# Nanobody replacements against ribosomal protein uL18

The target was large ribosomal subunit protein uL18 from Campylobacterales.

Target sequence: MSGTAEKPRVSIFKSNKYISAQAINDVEGRTLAAVSSQTMGLGGNKEGAVKVAAEFASKLKAAGIETVVYDRNGYLYHGVVAAFADALRENGIKL

Starting nanobody, numbered sequentially: EVQLVESGGGLVQAGGSLRLSCAASGRTSRLYAMGWFRQAPGKERTFVARILLSDGNTYYADSVKGRFTISRDNAKNTVYLQMNSLKPEDTAIYYCAAREYYSTVLEYDYWGQGTQVTVSS

Folding the sequences together gives this model.
């Protein structure tokens, strides 16, 4: 599971209170961008995940990134994790 | 290093049109995307549109979609922003920006000095 500058790896992290995500260029070992429900004043629930994903997708698309590799970071694909991914797709990101 | 020079700004009546140009010079072979941002008086700079230099794929902010068209001339390293159906809310300094393939951030790497667009009612 490897990301590039043009097709970065989007890795999520979920805590009891918050959800966050990073876009990672694994070739250069760099984080291109990060978003967090905490910094947006949102919770780590499905509603927060949808709003965080919309903000993240806007940043990615403006930078010319339309396709990502989604890294669930070991979480099961349901709930908040699925809501985040679905919201990225709804906002025009291919994953 | 890349230099970006904007032109084509000016005063126009609401409903009118303007075409902005952005000429890129220097090490342009490394550029991935070029685009336009704008900054209204007293506000933060916001995204307008961008075009990918590899395949011409475009992306627009919702506020300008259907009214603005971004295009390019590969032979001249020039990107254009055709602005139709202009509104007073489009009044801003318009900045050309460019992003490299190997950028370490999502933000654009190079910026022009800006060109003023004023839309009167």
């Amino acid at each position: 599971m490897s990301g590039t500058a043009e097709k970065p790896r989007v890795s999520i992290f979920k805590s009891n209170k918050y959800i966050s995500a990073q876009a990672i260029n694994d070739v250069e070992g760099r984080t291109l961008a990060a978003v967090s429900s905490q910094t947006m004043g949102l919770g780590g629930n499905k509603e927060g995940a949808v709003k965080v994903a919309a903000e993240f997708a806007s940043k990615l698309k403006a930078a010319g990134i339309e396709t990502v590799v989604y890294d669930r970071n070991g979480y099961l694909y349901h709930g908040v994790v699925a809501a985040f991914a679905d919201a990225l797709r709804e906002n025009g990101i291919k994953l | 290093e890349v230099q970006l020079v904007e032109s084509g700004g000016g005063l126009v009546q609401a409903g009118g049109s303007l075409r902005l140009s952005c000429a890129a010079s220097g090490r342009t072979s490394r550029l991935y995307a070029m685009g336009w941002f704008r900054q209204a008086p007293g506000k933060e700079r916001t995204f307008v549109a961008r075009i990918l230099l590899s395949d011409g794929n475009t992306y627009y902010a919702d506020s300008v979609k259907g009214r603005f068209t971004i295009s390019r001339d590969n032979a001249k390293n020039t990107v254009y922003l055709q602005m139709n159906s202009l509104k007073p809310e489009d009044t801003a300094i318009y900045y050309c920006a460019a992003r490299e393939y190997y950028s370490t951030v999502l933000e654009y790497d190079y910026w022009g000095q800006g060109t003023q667009v004023t839309v009167s009612s």

All structures and changes in binding came from prediction, not measurement.

## Tryptophan in place of Tyr108

All told, the variant with tryptophan in place of Tyr108, in the nanobody's CDR3 loop, was predicted to bind more weakly. Neither design could be placed reliably on the target, so contacts offered no explanation. The starting design remained the reference, the best so far and the basis for the next step.

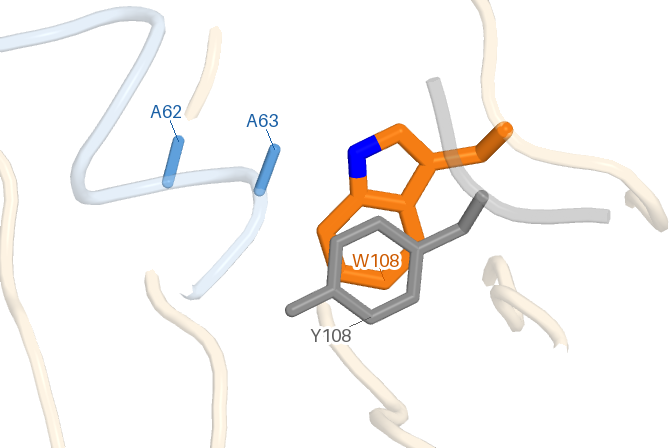
Tryptophan (orange) in place of Tyr108 (gray), with target Ala62 and Ala63 (blue). Each close-up shows one of several predicted models, with close polar atoms joined by dashes; the text goes by what most predictions agree on, which may be fewer bonds.

## Tryptophan in place of Arg99, phenylalanine in place of Tyr108

For tryptophan in place of Arg99 with phenylalanine in place of Tyr108, predicted binding was lower. The binding geometry stayed uncertain, and neither CDR3 replacement could be blamed alone. Both were dropped.

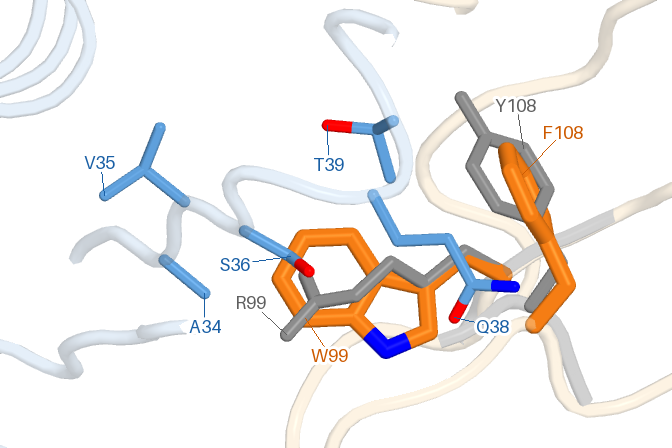
Tryptophan in place of Arg99 and phenylalanine in place of Tyr108, with target Ala34, Val35 and Ser36 and the old binder overlaid on the new pose.

## Arginine in place of Tyr101

As far as predicted binding went, arginine in place of Tyr101 was beneficial. A credible pose emerged, in which this CDR3 arginine lay against Glu6 in a target loop and formed a salt bridge with it. That charge pairing, unavailable to tyrosine, probably helped orient the nanobody. The variant became the reference.

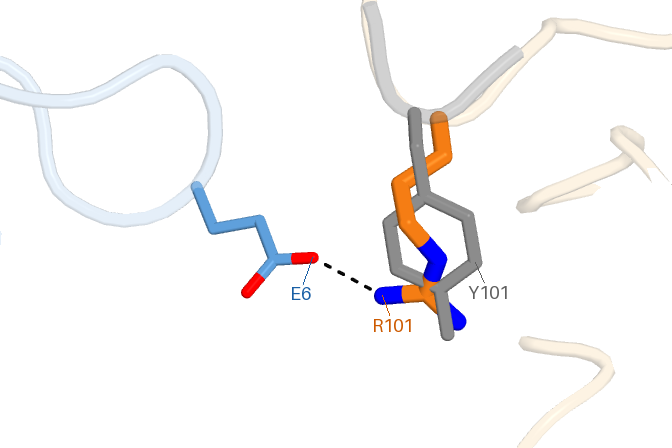
Arginine in place of Tyr101, with target Glu6.

## Leucine in place of Arg99

The outcome of leucine in place of Arg99 was a greatly destabilized modelled complex. Arginine had touched Ala63 on the target's helix and hydrogen-bonded to its backbone. Leucine's side chain cannot make that bond, which may be one reason no dependable pose remained. Arg99 stayed.

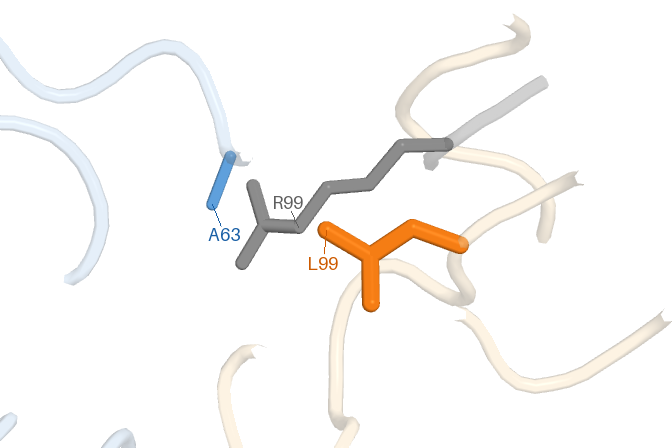
Leucine in place of Arg99, with target Ala63.

## Lysine in place of Tyr102, alanine in place of Ser103

All told, the variant with lysine in place of Tyr102 and alanine in place of Ser103 was predicted to bind more strongly. The CDR3 contacts did not show why. Tyrosine had grazed target Ala5 and Glu6, while lysine held no lasting contact, and alanine brushed target Leu32 just as serine had. Both replacements entered the reference.

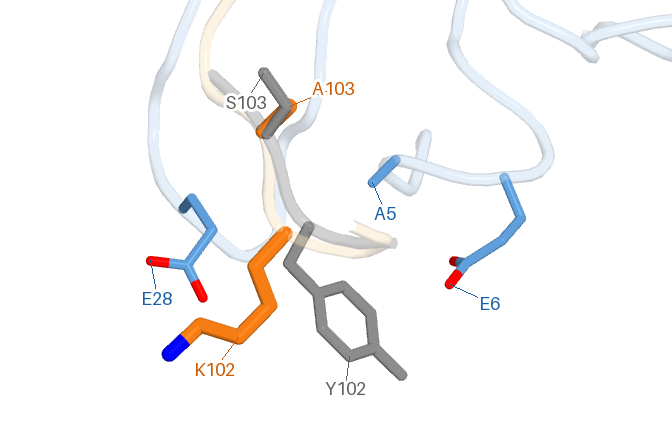
Lysine in place of Tyr102 and alanine in place of Ser103, with target Ala5, Glu6 and Glu28.

## Lysine in place of Leu52, asparagine in place of Val105

For lysine in place of Leu52 in CDR2 with asparagine in place of Val105 in CDR3, predicted binding was higher. Leucine had hardly reached target Gly64, whereas lysine rested on it and hydrogen-bonded to its backbone. Asparagine, like valine, only skimmed target Leu32.

Nearby, binder Ala103 gained a backbone hydrogen bond to target Asn25 and packing against target Glu28. Binder Leu106 lost its backbone bond with target Leu32 and its contact with target Lys59. Both replacements were carried forward, though neither could be credited separately.

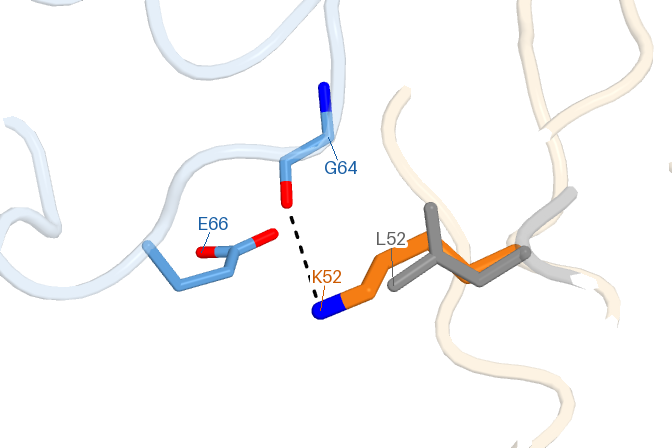
Lysine in place of Leu52, with target Gly64 and Glu66.

## Aspartate in place of Thr104

As far as computed binding went, aspartate in place of Thr104 was about neutral. This CDR3 position kept its contact with target Arg30 and added a salt bridge to it. The cost of stripping water from the charges may have offset their attraction. The reference kept threonine.

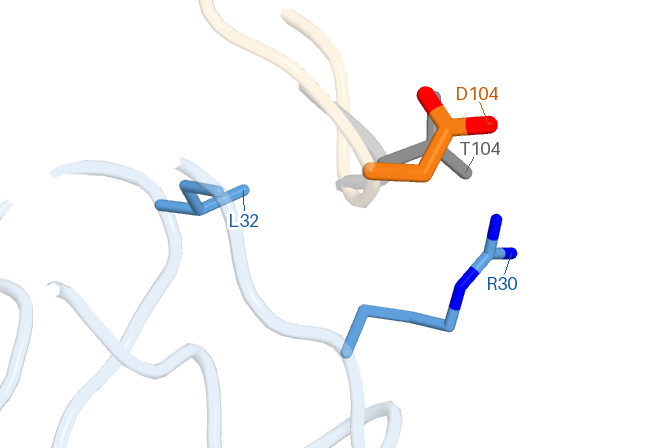
Aspartate in place of Thr104, with target Arg30 and Leu32.

## Leucine in place of Ala33

Leucine in place of Ala33, in CDR1, stabilized the modelled complex. Alanine had made no persistent contact, while leucine reached target Ala63 and Gly64, where the helix gives way to a loop. Filling that space apparently outweighed the packing lost by binder Arg99, Arg101 and Leu106 against target Ala63, Glu6 and Leu60, respectively. This became the reference.

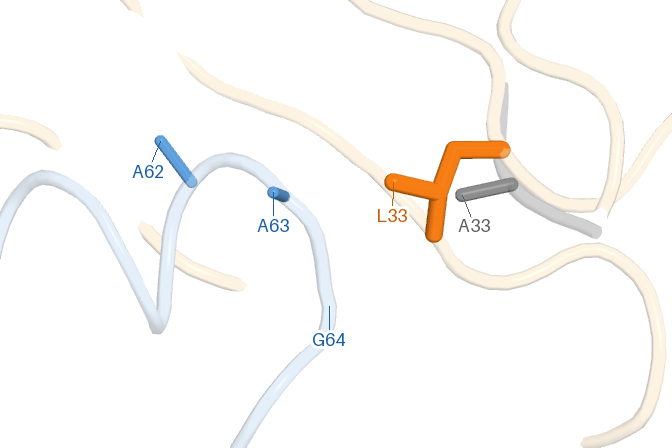
Leucine in place of Ala33, with target Ala62, Ala63 and Gly64.

## Arginine in place of Tyr59

All told, the variant with arginine in place of Tyr59 was predicted to bind far more weakly. The CDR2 ring had lain against target Lys61 and Ala62; arginine instead formed a salt bridge with target Glu66. At target Gly64, binder Tyr32 lost its packing and binder Lys52 its hydrogen bond, although binder Tyr108 gained packing against target Ala62. Covering the helix seemed to matter more than an extra charge pair, and tyrosine stayed.

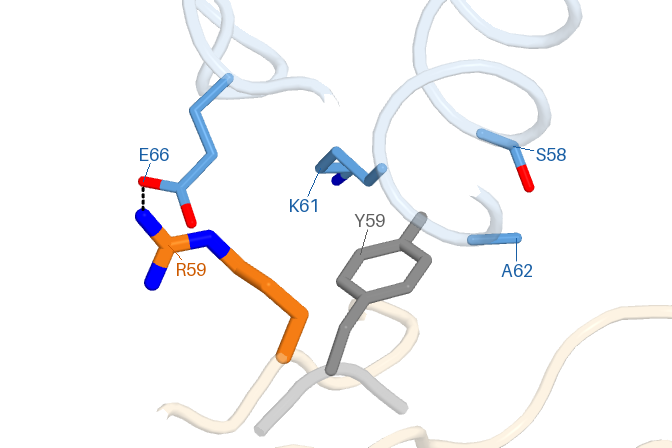
Arginine in place of Tyr59, with target Ser58, Lys61, Ala62 and Glu66.

## Glutamine in place of Tyr108

For glutamine in place of Tyr108, expected binding was lower. Tyrosine had hydrogen-bonded to the backbone of target Ala62, but glutamine, perhaps too short, found no steady partner. Binder Tyr32 and Leu33 also stopped packing against target Gly64. The replacement was discarded.

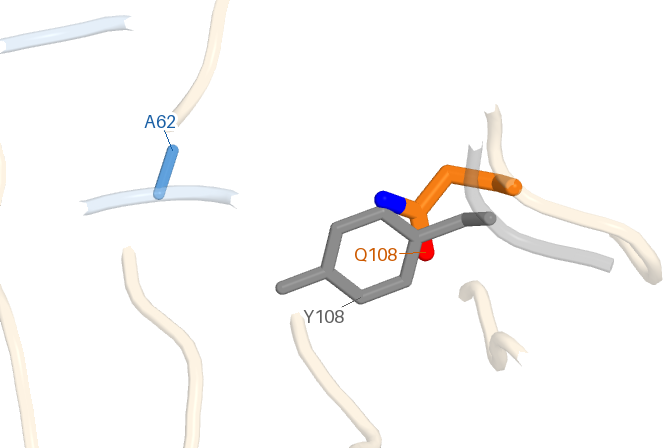
Glutamine in place of Tyr108, with target Ala62.

## Histidine in place of Lys102

As far as predicted binding went, histidine in place of Lys102 was roughly neutral. Both side chains merely grazed target Ala5. Binder Leu106 gained contact with target Leu60 while binder Thr104 lost its packing against target Arg30, possibly an even trade. Lysine was retained.

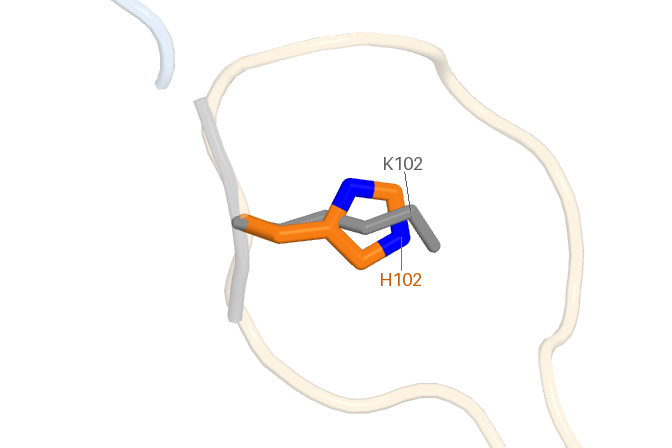
Histidine in place of Lys102, with no target residue near enough to draw.

## Asparagine in place of Arg99

The outcome of asparagine in place of Arg99 was a less stable computed complex. Arginine by now only brushed target Ala63, and asparagine made no regular contact. Binder Tyr32 lost packing against target Gly64, while binder Arg101 regained it against target Glu6. Arginine's contribution may therefore have been indirect, and it stayed.

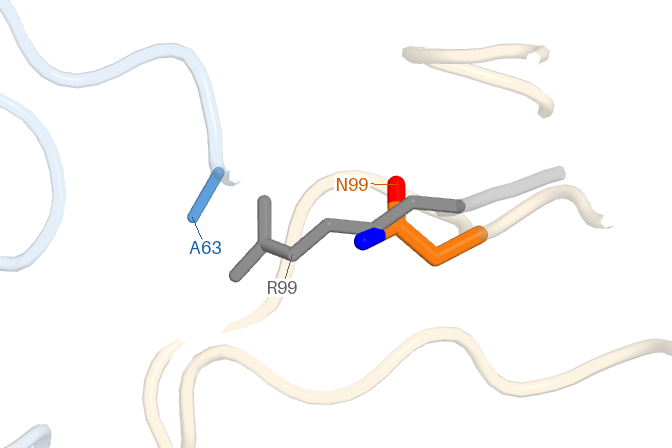
Asparagine in place of Arg99, with target Ala63.

## Lysine in place of Tyr108

All told, the variant with lysine in place of Tyr108 was expected to bind much more weakly. Tyrosine had bonded to the backbone of target Ala62; with lysine, the nanobody could not be positioned reliably at all. A flexible, charged chain was presumably a poor substitute for a rigidly held hydroxyl. The reference was unchanged.

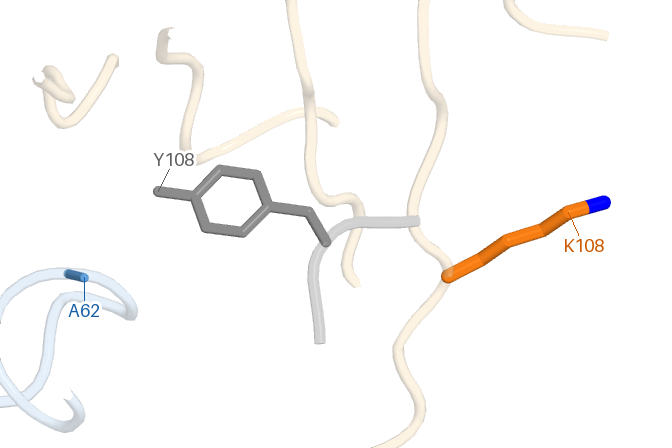
Lysine in place of Tyr108, overlaid on the earlier design's pose, with target Ala62.

## Glycine in place of Lys52

For glycine in place of Lys52, predicted binding was about steady. Lysine's hydrogen bond and packing at target Gly64 disappeared, as did binder Leu33's packing there. These contacts apparently added little on balance, but the reference kept lysine.

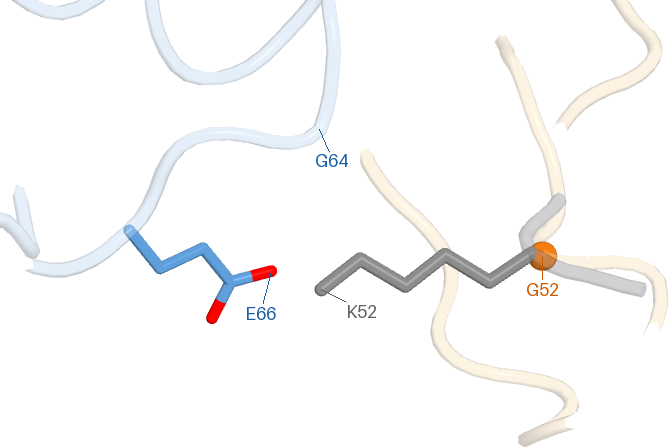
Glycine in place of Lys52, with target Gly64 and Glu66.

## Aspartate in place of Arg99

As far as modelled binding went, aspartate in place of Arg99 was detrimental. The faint contact with target Ala63 vanished, along with binder Tyr32's packing against target Gly64 and binder Arg101's salt bridge to target Glu6. Uncharged replacements had also fared badly, so losing arginine seemed a likelier cause than negative charge alone. Aspartate was dropped.

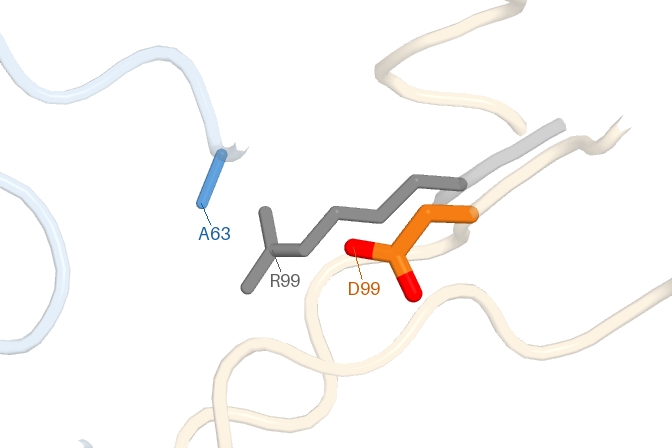
Aspartate in place of Arg99, with target Ala63.

## Asparagine in place of Tyr32

Asparagine in place of Tyr32, in CDR1, left the complex's predicted stability about unchanged. Tyrosine's packing and hydrogen bond at target Gly64 were lost, as was binder Arg101's salt bridge to target Glu6. The only gain was binder Leu106 against target Leu60, so the contacts did not readily explain this tolerance. Tyrosine was kept.

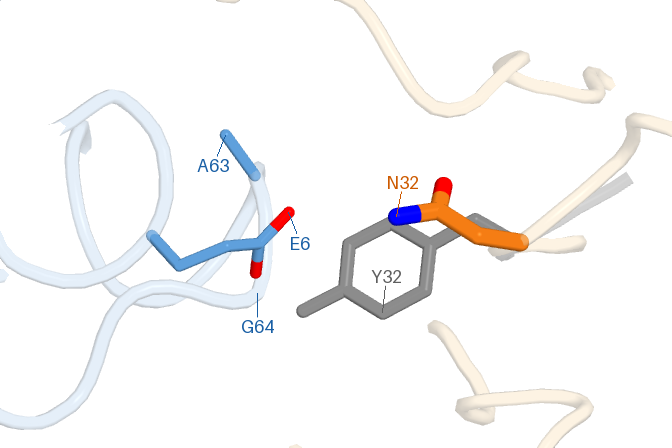
Asparagine in place of Tyr32, with target Glu6, Ala63 and Gly64.

## Asparagine in place of Ala103

All told, the variant with asparagine in place of Ala103 was predicted to bind far more weakly. Alanine had sat against target Glu28 with its backbone bonded to target Asn25; asparagine only skimmed target Ala5. The larger side chain probably prevented that close approach. Renewed packing of binder Arg99 and Leu106 against the target's helix did not compensate, and alanine stayed.

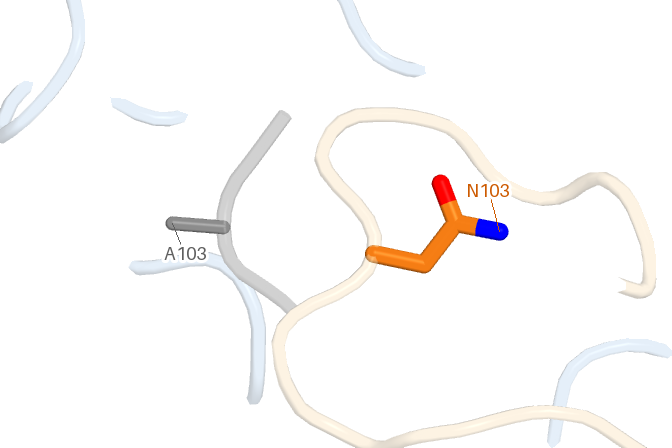
Asparagine in place of Ala103, with the old binder overlaid on the new pose and no target residue near enough to draw.

## Tyrosine in place of Lys102

For tyrosine in place of Lys102, restoring the starting residue, computed binding was much lower. Where lysine had grazed target Ala5, tyrosine hydrogen-bonded to target Glu6, and binder Arg99, Arg101 and Leu106 all gained packing. However, binder Ala103 lost its hold on target Asn25 and Glu28, as in the previous step, suggesting that this anchor outweighed the gains. Lysine was retained.

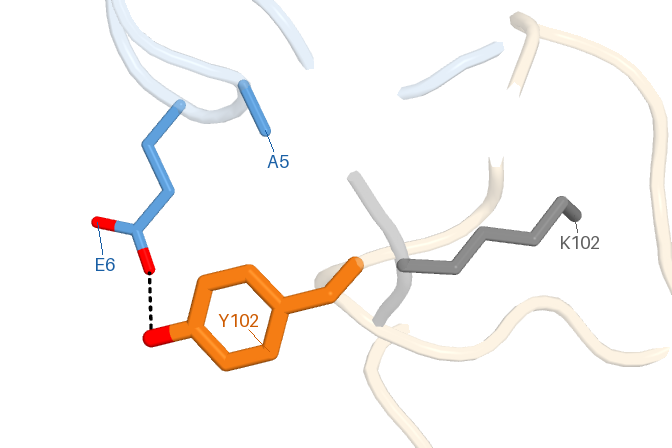
Tyrosine in place of Lys102, with target Ala5 and Glu6.

## The final design and what the predictions favored

Best design overall: EVQLVESGGGLVQAGGSLRLSCAASGRTSRLYLMGWFRQAPGKERTFVARIKLSDGNTYYADSVKGRFTISRDNAKNTVYLQMNSLKPEDTAIYYCAARERKATNLEYDYWGQGTQVTVSS

It carried Leu33, Lys52, Arg101, Lys102, Ala103 and Asn105. Its predicted binding was far better than that of the starting nanobody, with moderate confidence in the modelled interface.

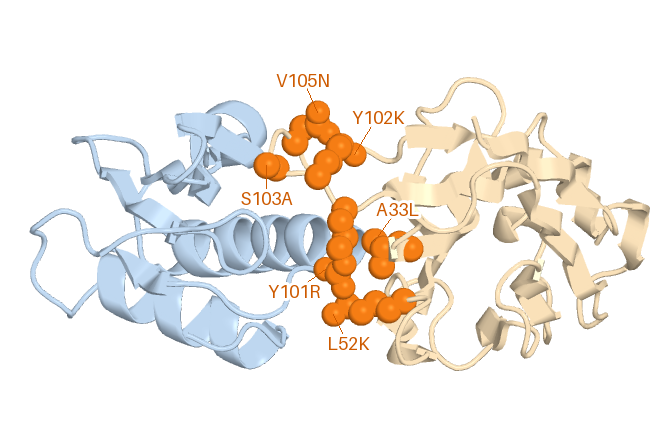
The final complex, with the target pale blue, the binder pale orange and the replaced side chains as orange spheres.

The predictions favored covering the end of the target's helix and the adjoining loop, Lys61 to Ile65, with nonpolar packing and hydrogen bonds to its backbone. In the binder, that meant leucine at 33 and tyrosines at 59 and 108. Binder Phe47, Arg50 and Leu106 also contacted this patch, and Arg50 formed a salt bridge with target Glu66, but none of the three was varied.

In CDR3, the predictions favored arginine at 101 facing target Glu6, a small alanine at 103 beside target Asn25 and Glu28, lysine or histidine at 102, and arginine at 99 despite its slight contact. Binder positions 32, 52 and 104 each tolerated an alternative. The changes they disfavored were replacing binder Arg99, Tyr59 or Tyr108, enlarging Ala103, and returning tyrosine to 102. An added salt bridge or hydrogen bond did not by itself improve predicted binding.